# Changing a minibinder against an Oxalobacter DUF1799 protein

The target is a DUF1799 domain-containing protein from Oxalobacter.

Target sequence: MRQDADDFLVWPENMETVGLFLSLETQWMMSNGLSGCFHVGLSYPALETAMRLMEIPDKPEMFKRIRVMELAALEVFDKKLKEVKNGR

Starting binder: SERQLLAILGLIGLLKEQKRGVDPEDEEEAEEVIERGVEVAAKMLDGEVDEEVMEEAREVIEELDEVLDRIQRKKRARQ

Predicted starting complex, target first:
Amino acid sequence: MRQDADDFLVWPENMETVGLFLSLETQWMMSNGLSGCFHVGLSYPALETAMRLMEIPDKPEMFKRIRVMELAALEVFDKKLKEVKNGR
Amino acid sequence: SERQLLAILGLIGLLKEQKRGVDPEDEEEAEEVIERGVEVAAKMLDGEVDEEVMEEAREVIEELDEVLDRIQRKKRARQ
């Protein structure tokens, strides 16, 4: 059963940032490792394209925010991957 | 869902960055809600996404967003 993020409420200032980050859900670069497929990071050409098409006002600032969000996501994905490798 | 998972993770990242240099009470509140967000994200990554986990995801997204917005507003007011 698919659950959709549009069922949640955020302040308008955060909605643009969160919306951009979510719009890139299909643009994660993936790689294969011993424990299966894992996230490497977002496609930055895709990010630039999305910011241009969405007419983001301050693209350098938004890029910085997206990178902060990307790193936090990768940290959690990495932790989960290590748990799988340990076989617990 | 994947979108709710990404919203949680993204808000955690923004809040981790923004909680630096704020009042100790706000920083403690941010750390508490971040920890709760990580716990919900872990449940979603385990594939145990039922109605209860979905409600937890909605709630923690709103809490992360609220704390983040409050901190952002305070930082603007100090300039």
């Amino acid at each position: 059963m698919r659950q959709d993020a549009d069922d949640f409420l955020v302040w308008p200032e955060n909605m643009e940032t969160v919306g951009l980050f979510l719009s890139l859900e299909t643009q994660w670069m993936m790689s294969n490792g011993l424990s299966g497929c894992f996230h490497v990071g977002l496609s930055y050409p895709a990010l630039e394209t999305a910011m241009r098409l969405m007419e983001i006002p301050d693209k350098p600032e938004m890029f910085k925010r997206i990178r902060v969000m990307e790193l936090a996501a990768l940290e959690v994905f990495d932790k989960k991957l290590k748990e799988v490798k340990n076989g617990r | 869902s994947e979108r709710q998972l990404l919203a949680i993770l993204g808000l955690i990242g923004l809040l981790k960055e923004q909680k630096r240099g704020v009042d100790p009470e706000d920083e403690e509140e941010a750390e508490e809600v971040i920890e709760r967000g990580v716990e919900v994200a872990a449940k979603m990554l385990d594939g145990e996404v039922d109605e209860e986990v979905m409600e937890e995801a909605r709630e923690v997204i709103e809490e992360l967003d609220e704390v983040l917005d409050r901190i952002q507003r305070k930082k603007r007011a100090r300039q």

Every structure and outcome here is a computer prediction, with no laboratory measurement behind it.

## A7L+L11M

This variant comes out far behind in the prediction. In the binder's first helix, A7 rests against target F8, whereas the larger leucine meets target V18 and L22. Binder L11 sits against target V18, which methionine only grazes. Contacts from binder R58 and L68 also disappear, suggesting a wider disturbance.

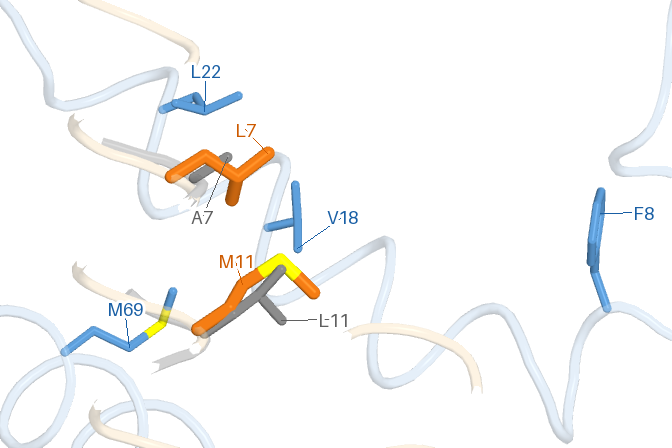
A7L+L11M near target F8, V18, L22 and M69, with old side chains gray, new ones orange and target residues blue. Each close-up shows one of several predicted models, with close polar atoms joined by dashes; only those that persist from model to model count as bonds in the text.

## L6I+K16R

Predicted binding is reduced. Binder L6 lies against target F21, E25 and W28, while isoleucine trades W28 for L22. Arginine preserves binder K16's salt bridge to target E75, so the altered packing at position 6 is the likelier cause.

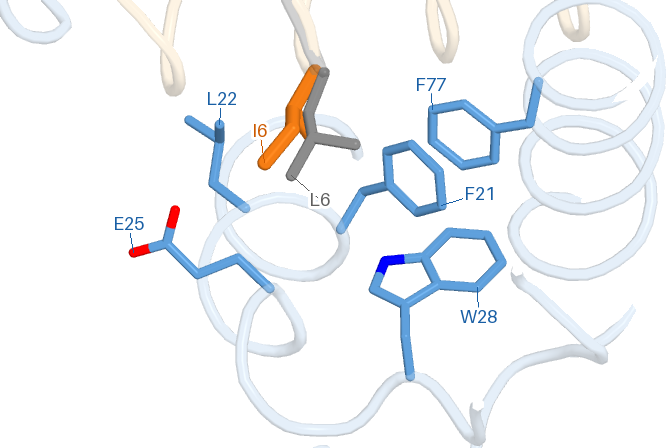
L6I beside target F21, L22, E25, W28 and F77.

## R3V+L6Y

These replacements are expected to hurt badly, and the binder cannot be placed reliably. Binder R3 had touched target L22 and paired with target E25, a salt bridge valine cannot make. Tyrosine may also be too bulky for binder L6's site.

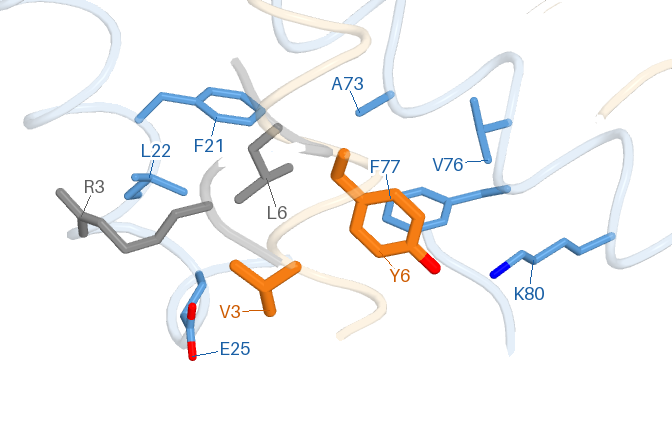
R3V+L6Y with target F21, L22, E25 and F77.

## R3K+L14G

Predicted binding falls sharply, again without a trustworthy arrangement of the two chains. Lysine keeps binder R3's charge, but glycine removes the side chain that binder L14 lays against target R65 and M69. Glycine also tends to destabilize helices, making it the stronger suspect.

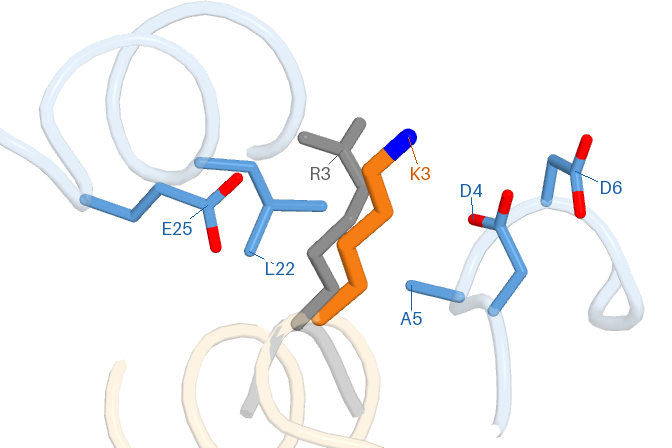
R3K, overlaid on the earlier design's pose, near target D6, L22 and E25.

## R58M+L68M

Predicted binding is essentially unchanged, so the starting binder remains the working design. In its third helix, position 58 shifts from target D7 to F8, and position 68 stays against target N14. Flexible methionine seems an adequate substitute in this pairing.

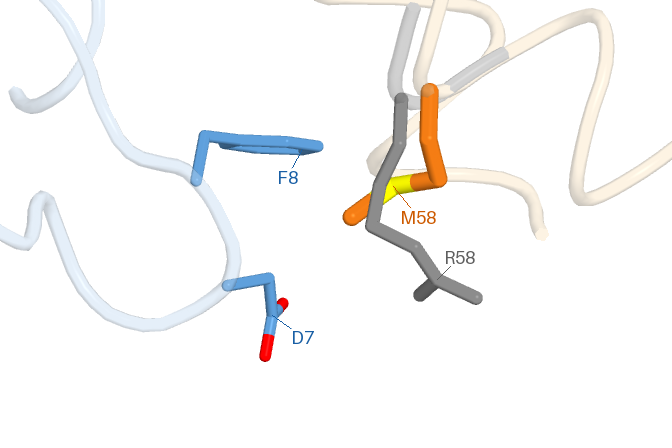
R58M beside target D7 and F8.

## A7L+L68N

The variant comes out behind in the prediction. Leucine at binder position 7 again trades target F8 for V18 and L22, and binder R3 loses its hold on target L22. At binder position 68, the polar asparagine scarcely reaches target N14. Either replacement could be responsible.

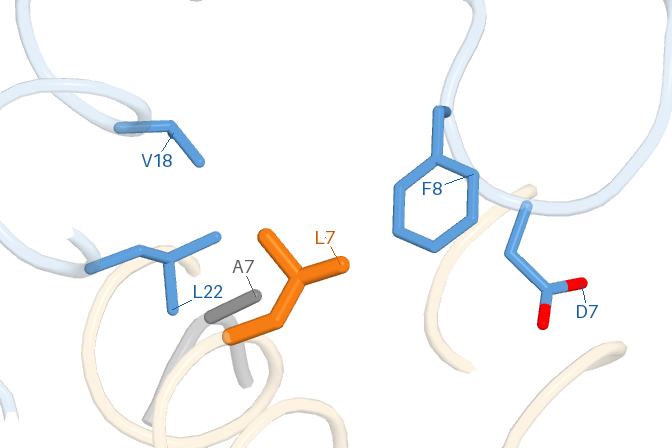
A7L among target D7, F8, V18 and L22.

## Q18D+E66R

Predicted binding is improved, and both replacements enter the working design. Binder Q18 had no lasting contact, but aspartate forms a salt bridge with target R65. Arginine at binder position 66 gives up glutamate's hydrogen bond to target W11 and only brushes it. The new charge pair is a plausible explanation, though neither replacement is tested alone.

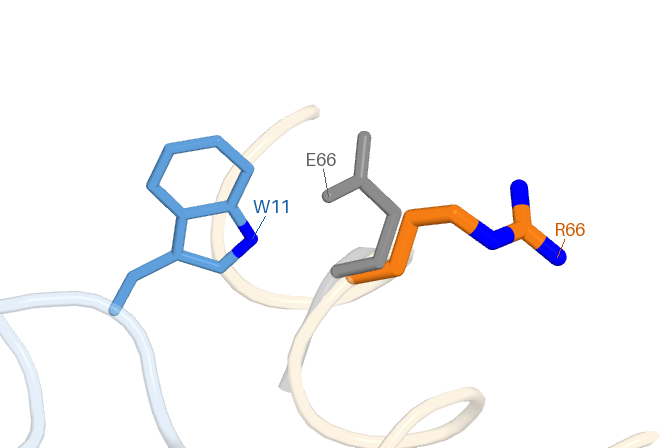
E66R next to target W11.

## L11F+D18P

This pair is expected to reduce affinity greatly. Phenylalanine at binder position 11 touches target V10 and N14 as well as V18, but proline erases binder D18's salt bridge to target R65. Proline may also distort the helix, having no backbone NH to donate.

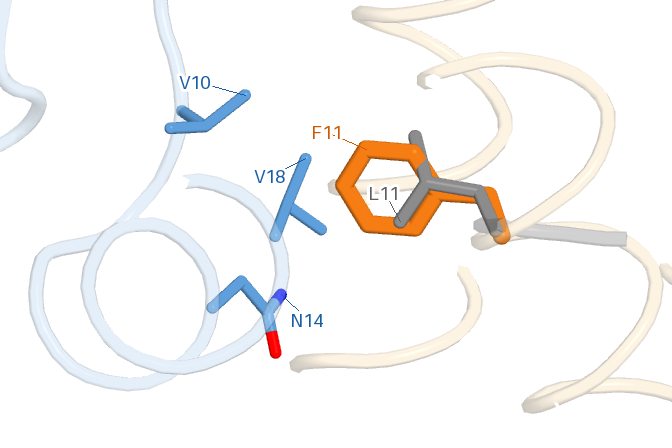
L11F against target V10, N14 and V18.

## A7P+D65Y

The prediction is about level, and neither replacement is kept. Proline moves binder position 7 from target F8 to V18 and L22. At binder position 65, tyrosine abandons aspartate's hydrogen bonds to target N14 and the W11 backbone, instead lying against N14, M15 and V18. Binder R3 loses its salt bridges too, so new packing may be offsetting lost polar contacts.

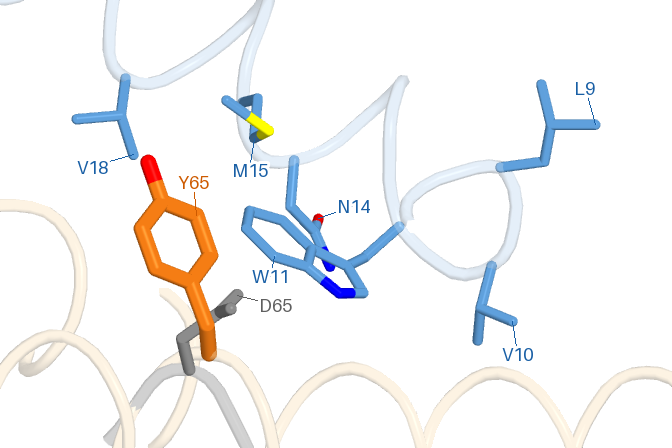
D65Y with target V10, W11, N14, M15 and V18.

## L14F+E17L

Predicted binding is much reduced, with no dependable model of the complex. Binder L14 had rested on target R65 and M69, and binder E17 on target V68. An aromatic ring may crowd this patch, but the replacements' effects cannot be separated.

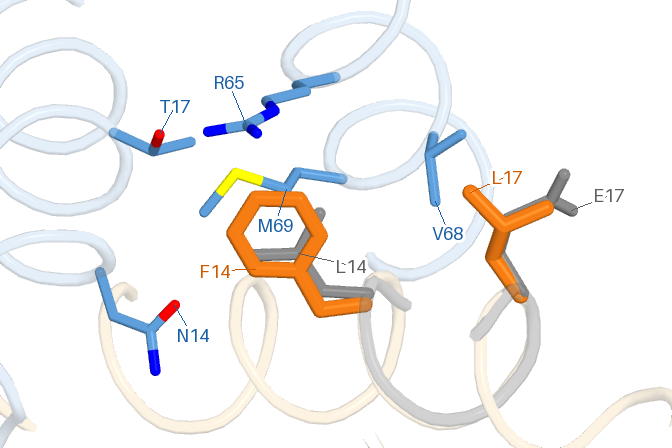
L14F+E17L near target R65, V68 and M69.

## Q4L+D69Y

Little changes in predicted binding, and the working design stands. Leucine keeps binder Q4's contact with target F8 but drops its hydrogen bond to target D7. Tyrosine stays on target W11 while removing binder D69's negative charge from beside target E13, with no net benefit for the pair.

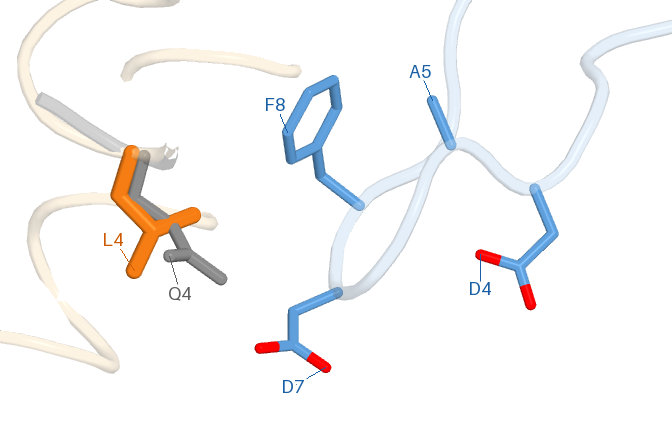
Q4L beside target D7 and F8.

## S1N+D69I

This variant also ties in the prediction and is set aside. Binder position 1 makes no stable contact either way. Isoleucine at binder position 69 meets target W11, E13 and N14, and binder R73 gains a salt bridge to E13. These attractive-looking contacts do not explain the flat result.

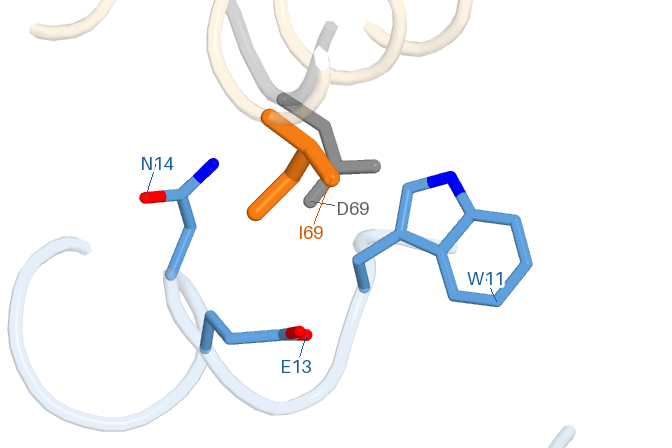
D69I against target W11, E13 and N14.

## L11F+L68N

The variant lands far behind in the prediction. Phenylalanine extends binder position 11 from target V18 to W11 and N14, while asparagine at binder position 68 hardly meets target N14 or R65. Binder D65 loses its hydrogen bond to the target W11 backbone. Every replacement of binder L11 so far accompanies a large drop, suggesting a preference for leucine, though none is made alone.

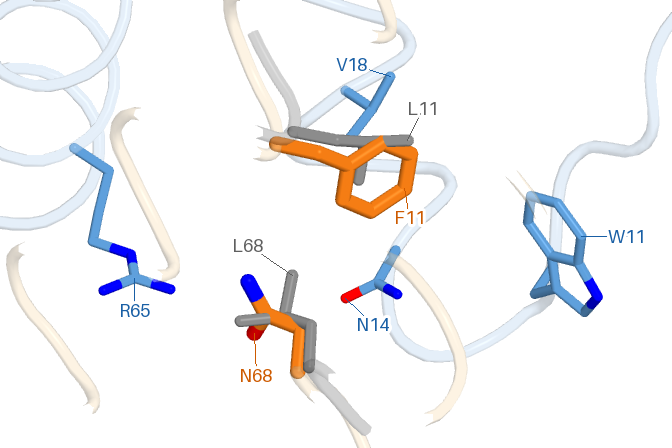
L11F+L68N with target W11, N14, V18 and R65.

## Q4P+D65S

These replacements are expected to enhance affinity, and both join the working design. Proline, often tolerated in a helix's first turn, keeps binder position 4 against target F8 without the hydrogen bond to D7. Serine at binder position 65 loses the bond to target N14 but retains the V10 and W11 contacts, including the backbone hydrogen bond. Binder L6 picks up target W28 and binder A7 picks up target L22, so the pair may let the first helix settle more snugly.

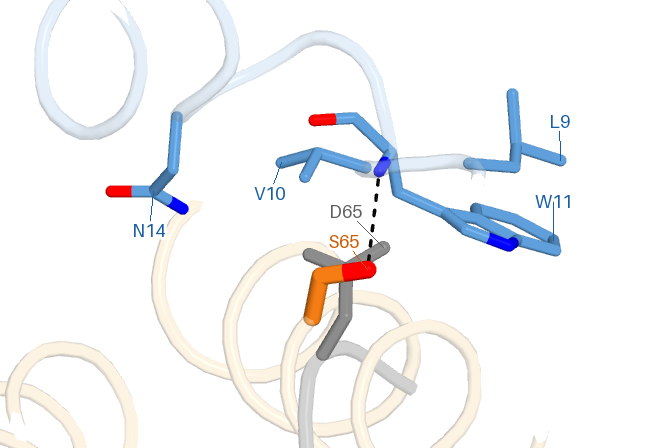
D65S beside target L9, V10, W11 and N14.

## L6V+E62R

Predicted binding drops steeply. Valine at binder position 6 touches target F21 and L22 but misses E25, W28 and F77, which leucine reaches. Arginine also loses binder E62's contact with target L9. As with isoleucine, a side chain that branches near the backbone seems a poor fit at position 6.

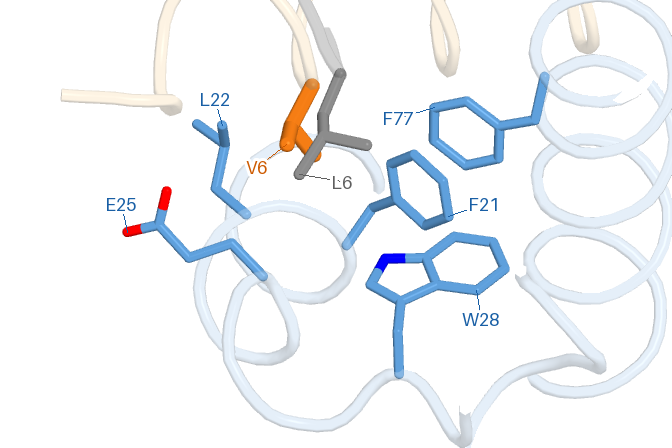
L6V among target F21, L22, E25, W28 and F77.

## L45A+R76L

This pair is expected to hurt. In the binder's second helix, alanine swaps L45's packing against target K80 for a backbone hydrogen bond. Leucine removes binder R76's salt bridge to target E13. Either loss could matter.

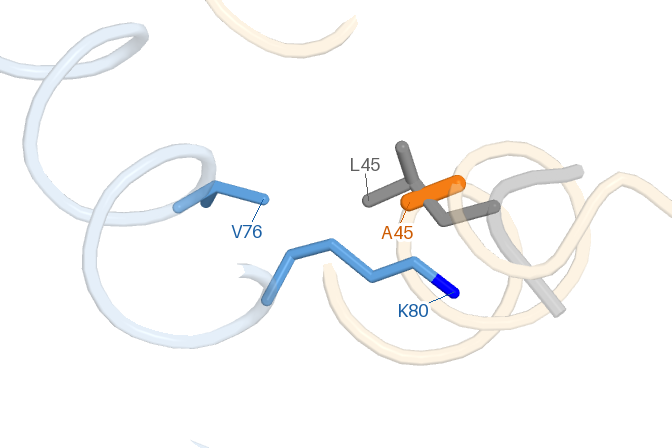
L45A near target V76 and K80.

## P4L+G10R

The variant finishes far behind in the prediction, with no credible placement on the target. Binder P4 had rested on target F8, and binder G10 had skimmed target F21 and M69. Leucine at position 4 was tolerated earlier, which points toward arginine being too large for glycine's space.

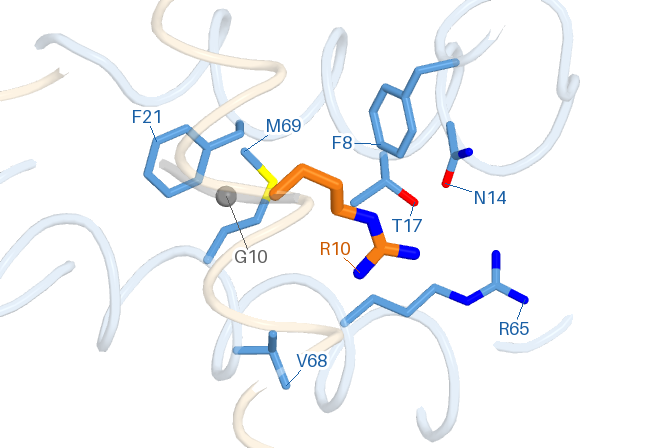
G10R near target F21, R65, V68 and M69.

## What this target wants

The best design carries Q4P+Q18D+D65S+E66R and comes out far ahead of the start in the prediction, with a confidently modelled interface.

Final binder: SERPLLAILGLIGLLKEDKRGVDPEDEEEAEEVIERGVEVAAKMLDGEVDEEVMEEAREVIEELSRVLDRIQRKKRARQ

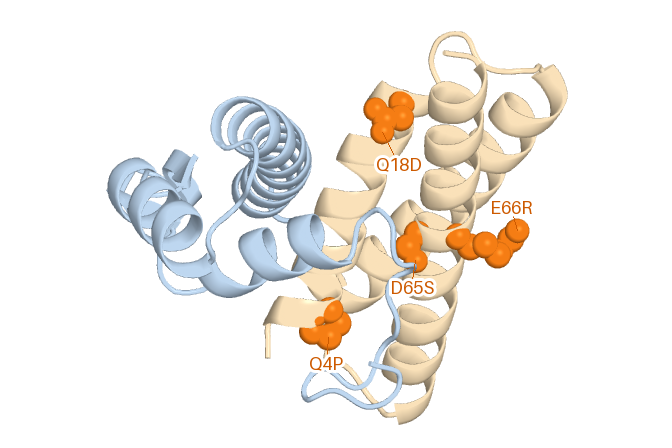
The final complex, with the target pale blue, the binder pale orange and side chains that differ from the start as orange spheres.

The predictions favor a leucine-rich first helix: binder L6 against target F21, W28 and F77, L11 against target V18, and L14 against target R65, V68 and M69. Binder L9, never varied, covers target A73, V76 and F77. Small residues appear to suit binder positions 7 and 10.

Around this core, the favored design pairs opposite charges: binder R3 with target D6 and E25, binder D18 with target R65, binder D46 with target K80, and binder R73 and R76 with target E13. Binder P4 and I61 rest on target F8, S65 hydrogen-bonds to the target W11 backbone, and the nonpolar L45 and L68 lean on target K80 and N14, respectively. Binder positions 58 and 69 look more permissive.

Because replacements come in pairs, individual preferences remain inferences. Still, the predictions argue against swapping the core leucines for aromatic, shorter or differently branched residues, crowding binder G10, or removing the salt bridges of binder D18 and R76. Extra contacts alone do not reliably improve predicted binding.